User: How does this starting nanobody sit on its target, redox-active disulfide protein 2 from Planctomycetia?

Target: MAKIQVLGTGCSKCGYLLKNAEAVVEERQAGDTVEKVDDIMEVLEFNPSALPALAIDGKVVSVGTVPSPTEIHQLIDQSNQRENL

Nanobody: EVQLQASGGGFVQPGGSLRLSCAASGYTDGISLWGWFRQAPGKEREFVSAILADSSGTTYYADSVKGRFTISRDNSKNTVYLQMNSLRAEDTATYYCAPLVELRDSYGGGFRFYWGQGTQVTVSS

Structure prediction before any mutation:
Amino acid sequence: MAKIQVLGTGCSKCGYLLKNAEAVVEERQAGDTVEKVDDIMEVLEFNPSALPALAIDGKVVSVGTVPSPTEIHQLIDQSNQRENL
Amino acid sequence: EVQLQASGGGFVQPGGSLRLSCAASGYTDGISLWGWFRQAPGKEREFVSAILADSSGTTYYADSVKGRFTISRDNSKNTVYLQMNSLRAEDTATYYCAPLVELRDSYGGGFRFYWGQGTQVTVSS
């Protein structure tokens, strides 16, 4: 079960990333959550180098790109593996 | 593309004040906000303050600097300022200004911070 946050505001890549993250969460049916973080103070506190950014369980794992649904699945699995070990 | 020059650092005693400046040149059309960040030796870079580039001029401050630092800008000079008052030893760091710039490619628009060379602020008793 992962908390997925899409960091960004007002950009087309931000929208595409959110759409991909939502699709992955729905496909996994694992109780994961996805939220959009578009409050600029919250975004700045994650300290991303580029937007959009993807964070999993509070850790930024992608910046400035739009990971595919396959890549997002992998990022979630990697985050879960670290947490289980 | 965008080029940045930060200045105004120096040595100051606790309780003192400094005013940093950051001037942008080159491609400045896509700047959406101006940020000040700092990095002390052995620590990660941290957010200090930001100001939106739109007509609102909305400002933001990290909790650690609220009430002591003031960000401002001069639109006619593409310049942003950070007035730092009531300085403390823990404010010692290299300070960077970084505009957040909108960039478009074939997949759409996004944003990236651009970093200038920093200016050193040292607060010592």

Model: All structures and binding outcomes here come from computed models rather than measurements. Numbering is sequential along each chain, not by an antibody scheme.

The binder's L33, F47 and Y60 cover a hydrophobic helix bearing target I40, M41 and L44, while its R45 makes a backbone hydrogen bond to target N47. In CDR3, D105 forms a salt bridge with target K13, and G109 hydrogen-bonds to target S12 and K13. Binder F111, R112 and F113 follow the target's S49–L51 loop.

User: Is predicted binding stronger or weaker with G110→W?

Model: Much stronger. The CDR3 glycine only grazes target C11, K13 and L51, whereas tryptophan packs against target K13, A50 and G64. Its broad ring probably fills space that glycine leaves empty. This becomes the baseline.

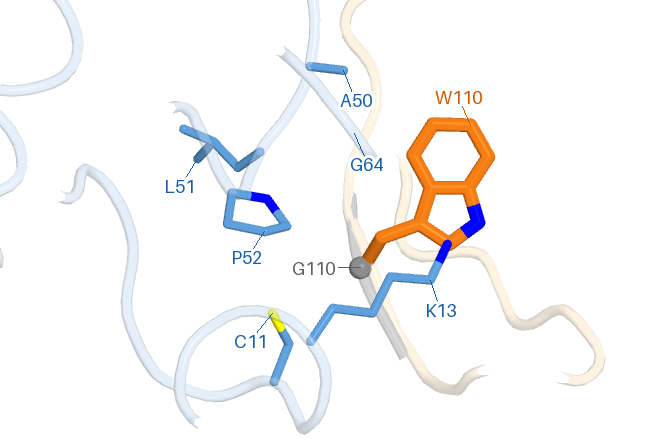
G110→W beside target K13, A50 and G64, with the old side chain gray, the new one orange and target residues blue. Only one of the repeated predictions is pictured each time, with dashes for its possible hydrogen bonds; the text follows the consensus of the predictions, so the two can differ.

User: True or false: F111→K is predicted to outperform the baseline.

Model: False, they roughly tie. This CDR3 position keeps its backbone bond to target L51 but trades packing on target C11 and L51 for a hydrogen bond to the target's T9 backbone. Binder R112 also gains packing on target A50. Gains and losses may cancel, and F111 stays.

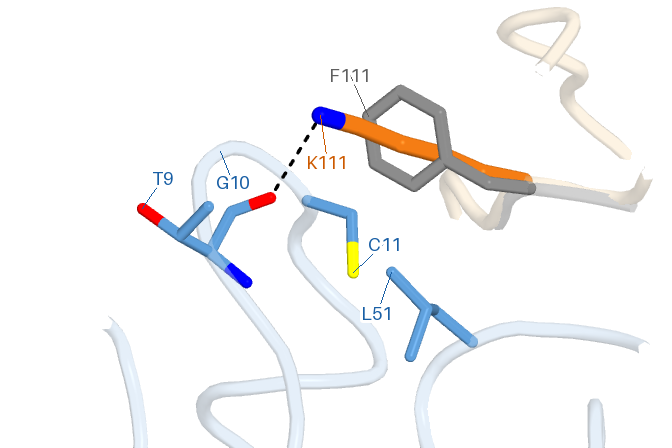
F111→K near target T9, G10, C11 and L51.

User: Would L33→R be expected to bind less well than the baseline?

Model: Yes, far less well. The CDR1 leucine rests on target I40, which arginine scarcely reaches. Binder F37 picks up target L44, but R45 loses target N47 and Y60 loses target M41. A charged side chain seems ill suited to this greasy patch.

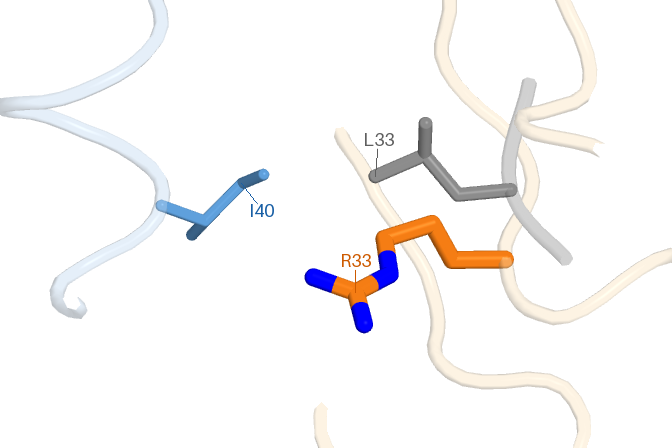
L33→R beside target I40.

User: What is the expected outcome of F113→Q?

Model: Likely much impaired. Phenylalanine packs on target L44 and S49 and bonds backbone to backbone with S49. The glutamine design yields no reliable pose, so its contacts cannot explain the drop.

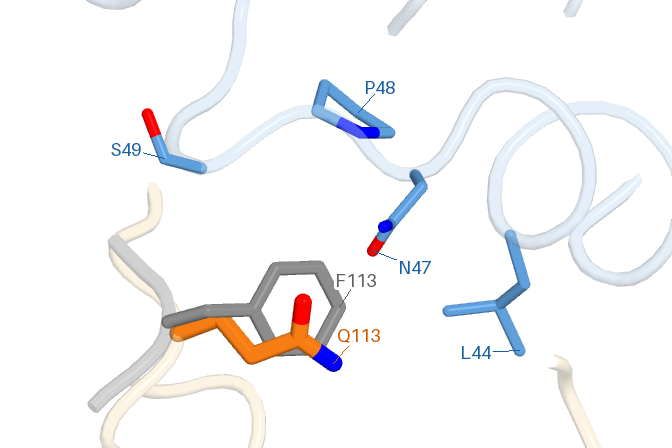
F113→Q near target L44, P48 and S49.

User: And F113→Y: stronger or weaker in the predictions?

Model: Weaker. Tyrosine keeps the contacts with target S49 but leaves target L44, even as binder F37, A50 and L52 gain packing. The added hydroxyl may fit poorly beside the hydrophobic helix.

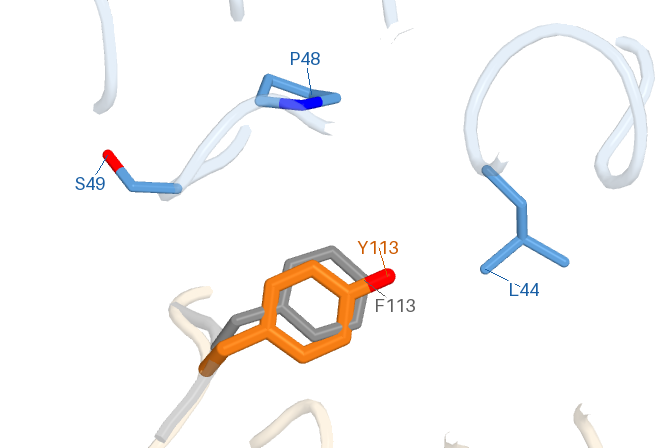
F113→Y near target L44, P48 and S49.

User: True or false: G108→P beats the baseline in modelled binding.

Model: False, it falls far short. Both residues merely brush target S12 and K13, but neighbouring binder residues shift. D105 loses its salt bridge and G109 its hydrogen bonds, while W110 gains target P52, T65 and V66. Proline plausibly reshapes CDR3.

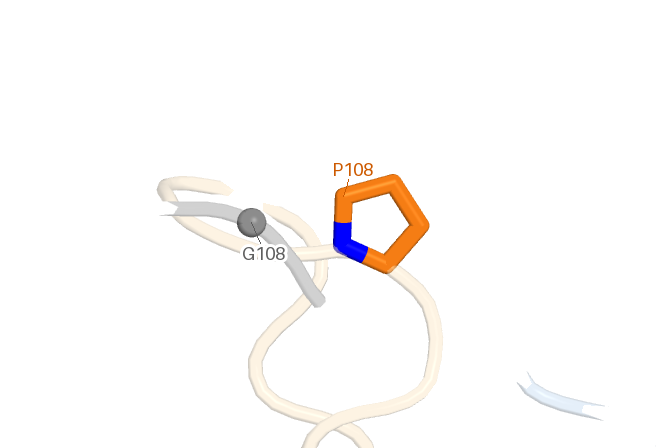
G108→P, with the old binder overlaid on the new pose and no target residue close enough to draw.

User: Is G108→S predicted to bind less well?

Model: Yes, by a wide margin. No dependable pose emerges, so the contacts offer no explanation, but even a small side chain appears unwelcome here.

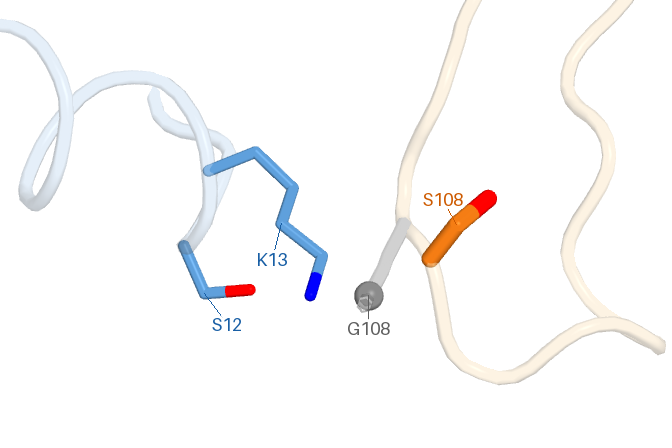
G108→S near target S12 and K13.

User: What is the forecast for G108→W?

Model: Binding is likely far poorer. Glycine has little direct contact to lose, and the tryptophan design's placement is too uncertain to show what changes.

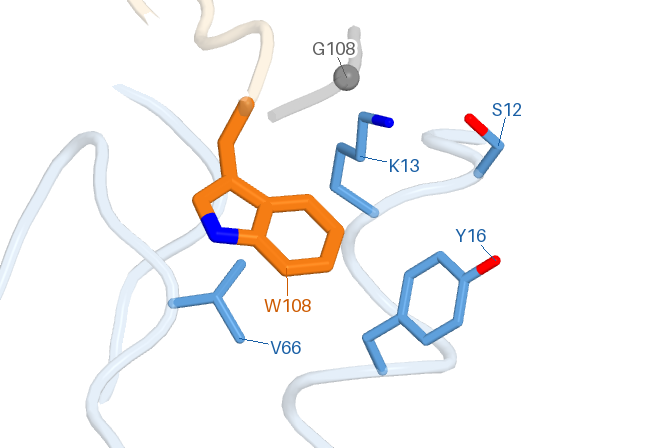
G108→W near target S12, K13, Y16 and V66.

User: Does G108→R make computed binding stronger or weaker?

Model: Much weaker. Arginine only skims target K13. As with proline, the binder's D105 and G109 bonds vanish and W110 gains the same new contacts. Since such different replacements all fare badly, the loop probably needs a backbone shape that glycine adopts most easily.

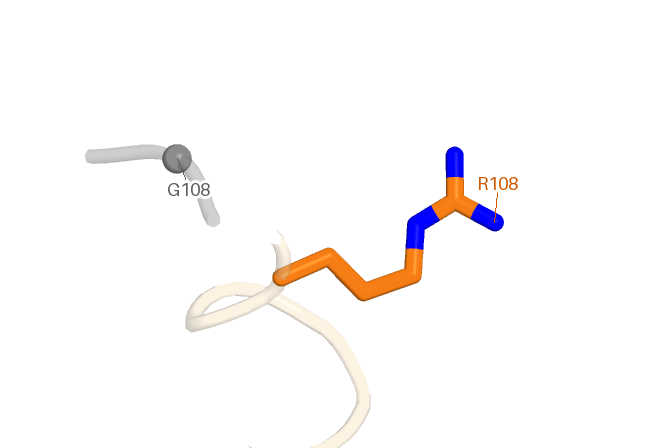
G108→R, with the old binder superimposed on the new pose and no target residue near enough to show.

User: True or false: the binder mutation A50→I should outperform the baseline.

Model: True, as predicted. The CDR2 alanine hardly reaches target L44, while isoleucine packs on both target I40 and L44. That extra hydrophobic cover apparently outweighs losing binder R45's bond to target N47. The baseline is now A50→I/G110→W.

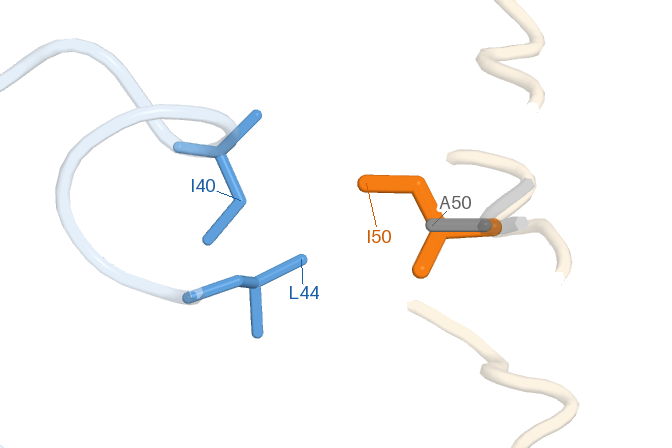
Binder A50→I beside target I40 and L44.

User: Would G109→P bind less well in the models?

Model: Yes, far less well. The hydrogen bonds to target S12 and K13 give way to glancing contact, and binder F111 loses its packing on target G10 and L51. Proline has no amide hydrogen and restricts the backbone, and either could be responsible.

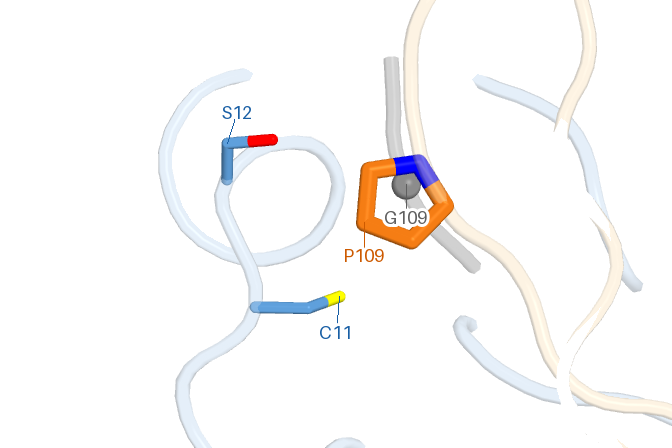
G109→P near target C11 and S12.

User: What outcome is expected for D105→S?

Model: Likely a large loss. Short, neutral serine cannot keep the salt bridge to target K13. Binder G109's bond to K13 and F111's packing on target G10 also go, suggesting that the charge pair steadies the loop.

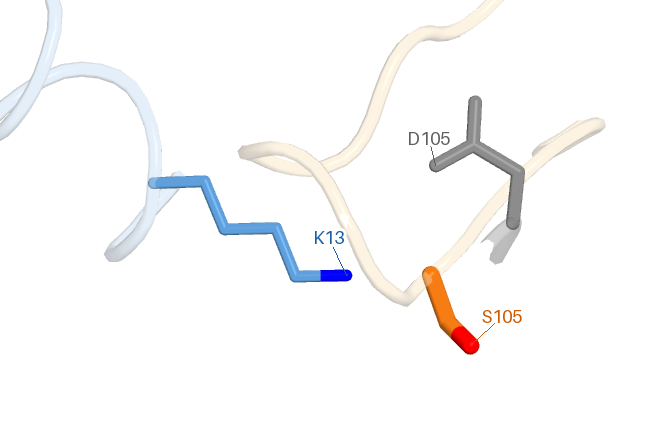
D105→S beside target K13.

User: Stronger or weaker predicted binding for L100→V?

Model: Much weaker. This CDR3 leucine lightly touches target L51, and valine makes no lasting contact. Binder R45 regains its bond and F113 gains target P48 and A50, so the contacts do not explain the decline.

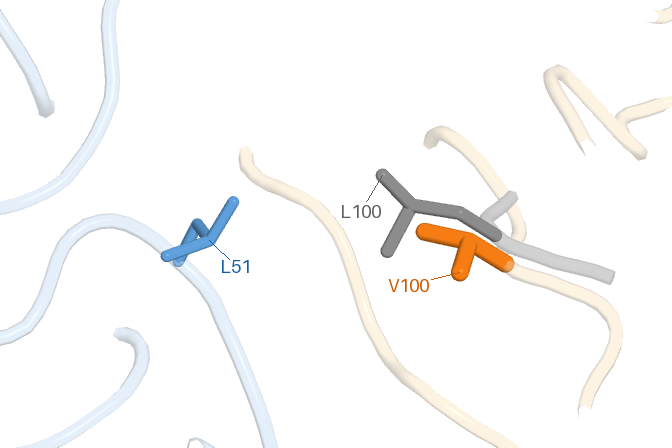
L100→V near target L51.

User: True or false: on the current baseline, F113→Q comes out ahead in predicted binding.

Model: False, it trails badly. Glutamine keeps the backbone bond to target S49 but loses the packing on target L44. Together with the tyrosine result, this suggests a preference for a nonpolar ring.

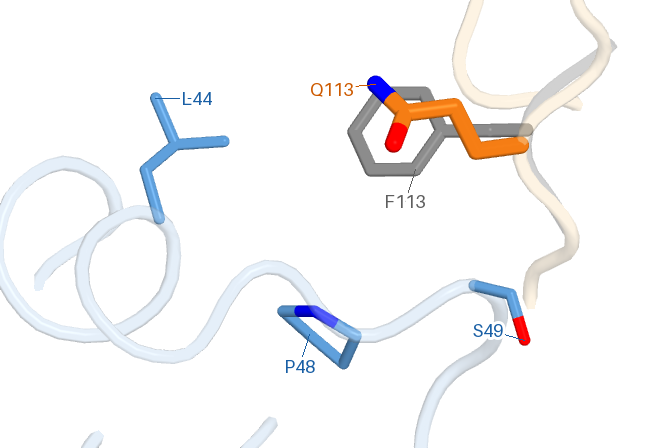
F113→Q near target L44, P48 and S49.

User: Is L100→Y expected to bind less well?

Model: Yes, much less well, and without a trustworthy pose. With both smaller and larger replacements faring poorly, leucine may be the right size to support CDR3, despite its slight contact with target L51.

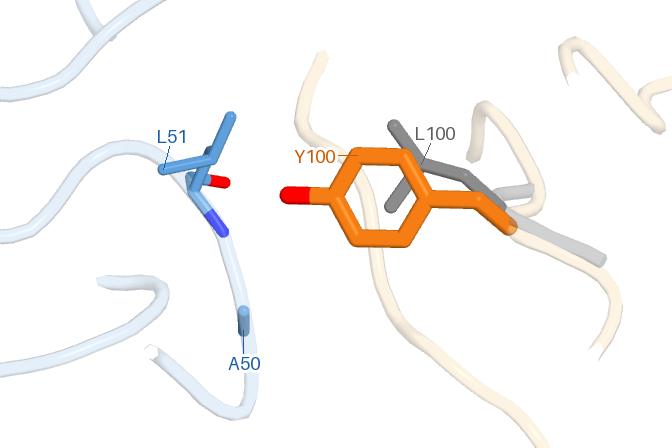
L100→Y near target A50 and L51.

User: What is the prediction for F111→K on the current baseline?

Model: Likely improved. Lysine gives up packing on target G10, C11 and L51, keeps the L51 backbone bond and hydrogen-bonds to the target's T9 backbone, where a carbonyl would suit its amino group. Binder F113 loses target L44. The same mutation only tied before binder I50 was present, so its value seems to depend on context, though the contacts do not show why. K111 joins the baseline.

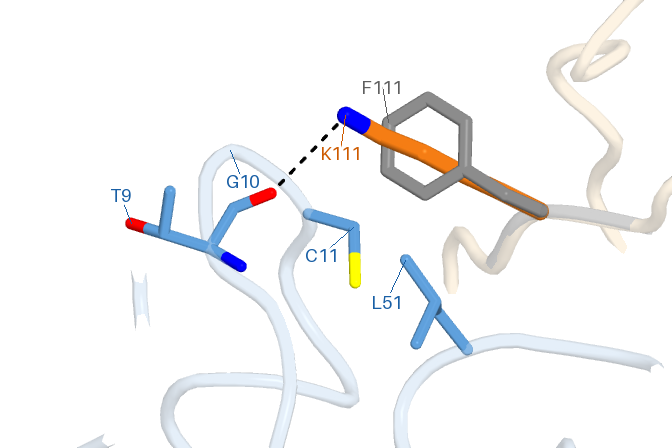
F111→K near target T9, G10, C11 and L51.

User: With I50→V, is modelled binding stronger or weaker?

Model: Weaker. Isoleucine packs on target L44, which valine, one carbon smaller, barely meets. As with alanine, the side chain seems too short, so I50 stays.

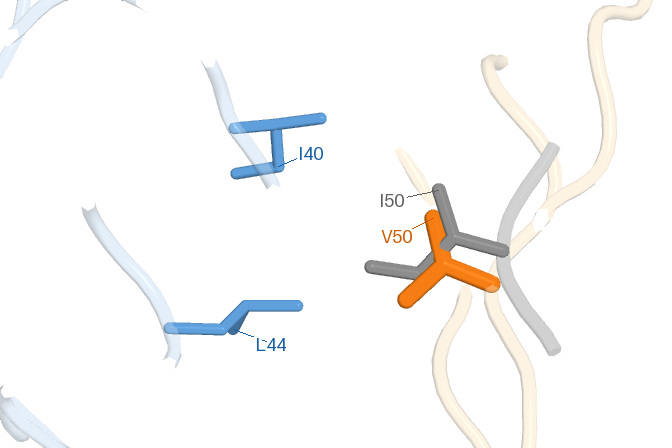
I50→V beside target I40 and L44.

User: Which design is best overall?

Model: A50→I/G110→W/F111→K has a confidently modelled interface and is predicted to bind far better than the start.

Final sequence: EVQLQASGGGFVQPGGSLRLSCAASGYTDGISLWGWFRQAPGKEREFVSIILADSSGTTYYADSVKGRFTISRDNSKNTVYLQMNSLRAEDTATYYCAPLVELRDSYGGWKRFYWGQGTQVTVSS

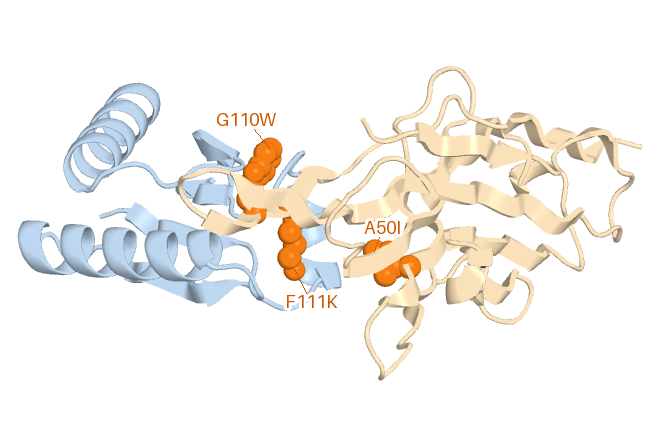
The final complex, with the target pale blue, the binder pale orange and the changed side chains as orange spheres.

User: What does this target want from a binder?

Model: The predictions favor hydrophobic cover over target I40, M41 and L44, supplied by binder L33, F37, F47, I50 and Y60. Position 50 does best with isoleucine's reach.

In CDR3, they favor acidic D105 opposite target K13, a large aromatic at 110 against target K13, A50 and G64, and, with I50 present, K111 bonding to target T9. Backbone bonds from binder G109, K111 and F113 hold the loop against target S12, K13, L51 and S49.

They disfavor arginine at binder position 33, proline at 109, a lost charge at 105 and polar replacements for F113, although that ring no longer packs on target L44 in the final design. They also favor keeping binder G108 and L100, which hardly touch the target yet tolerate none of the replacements tried.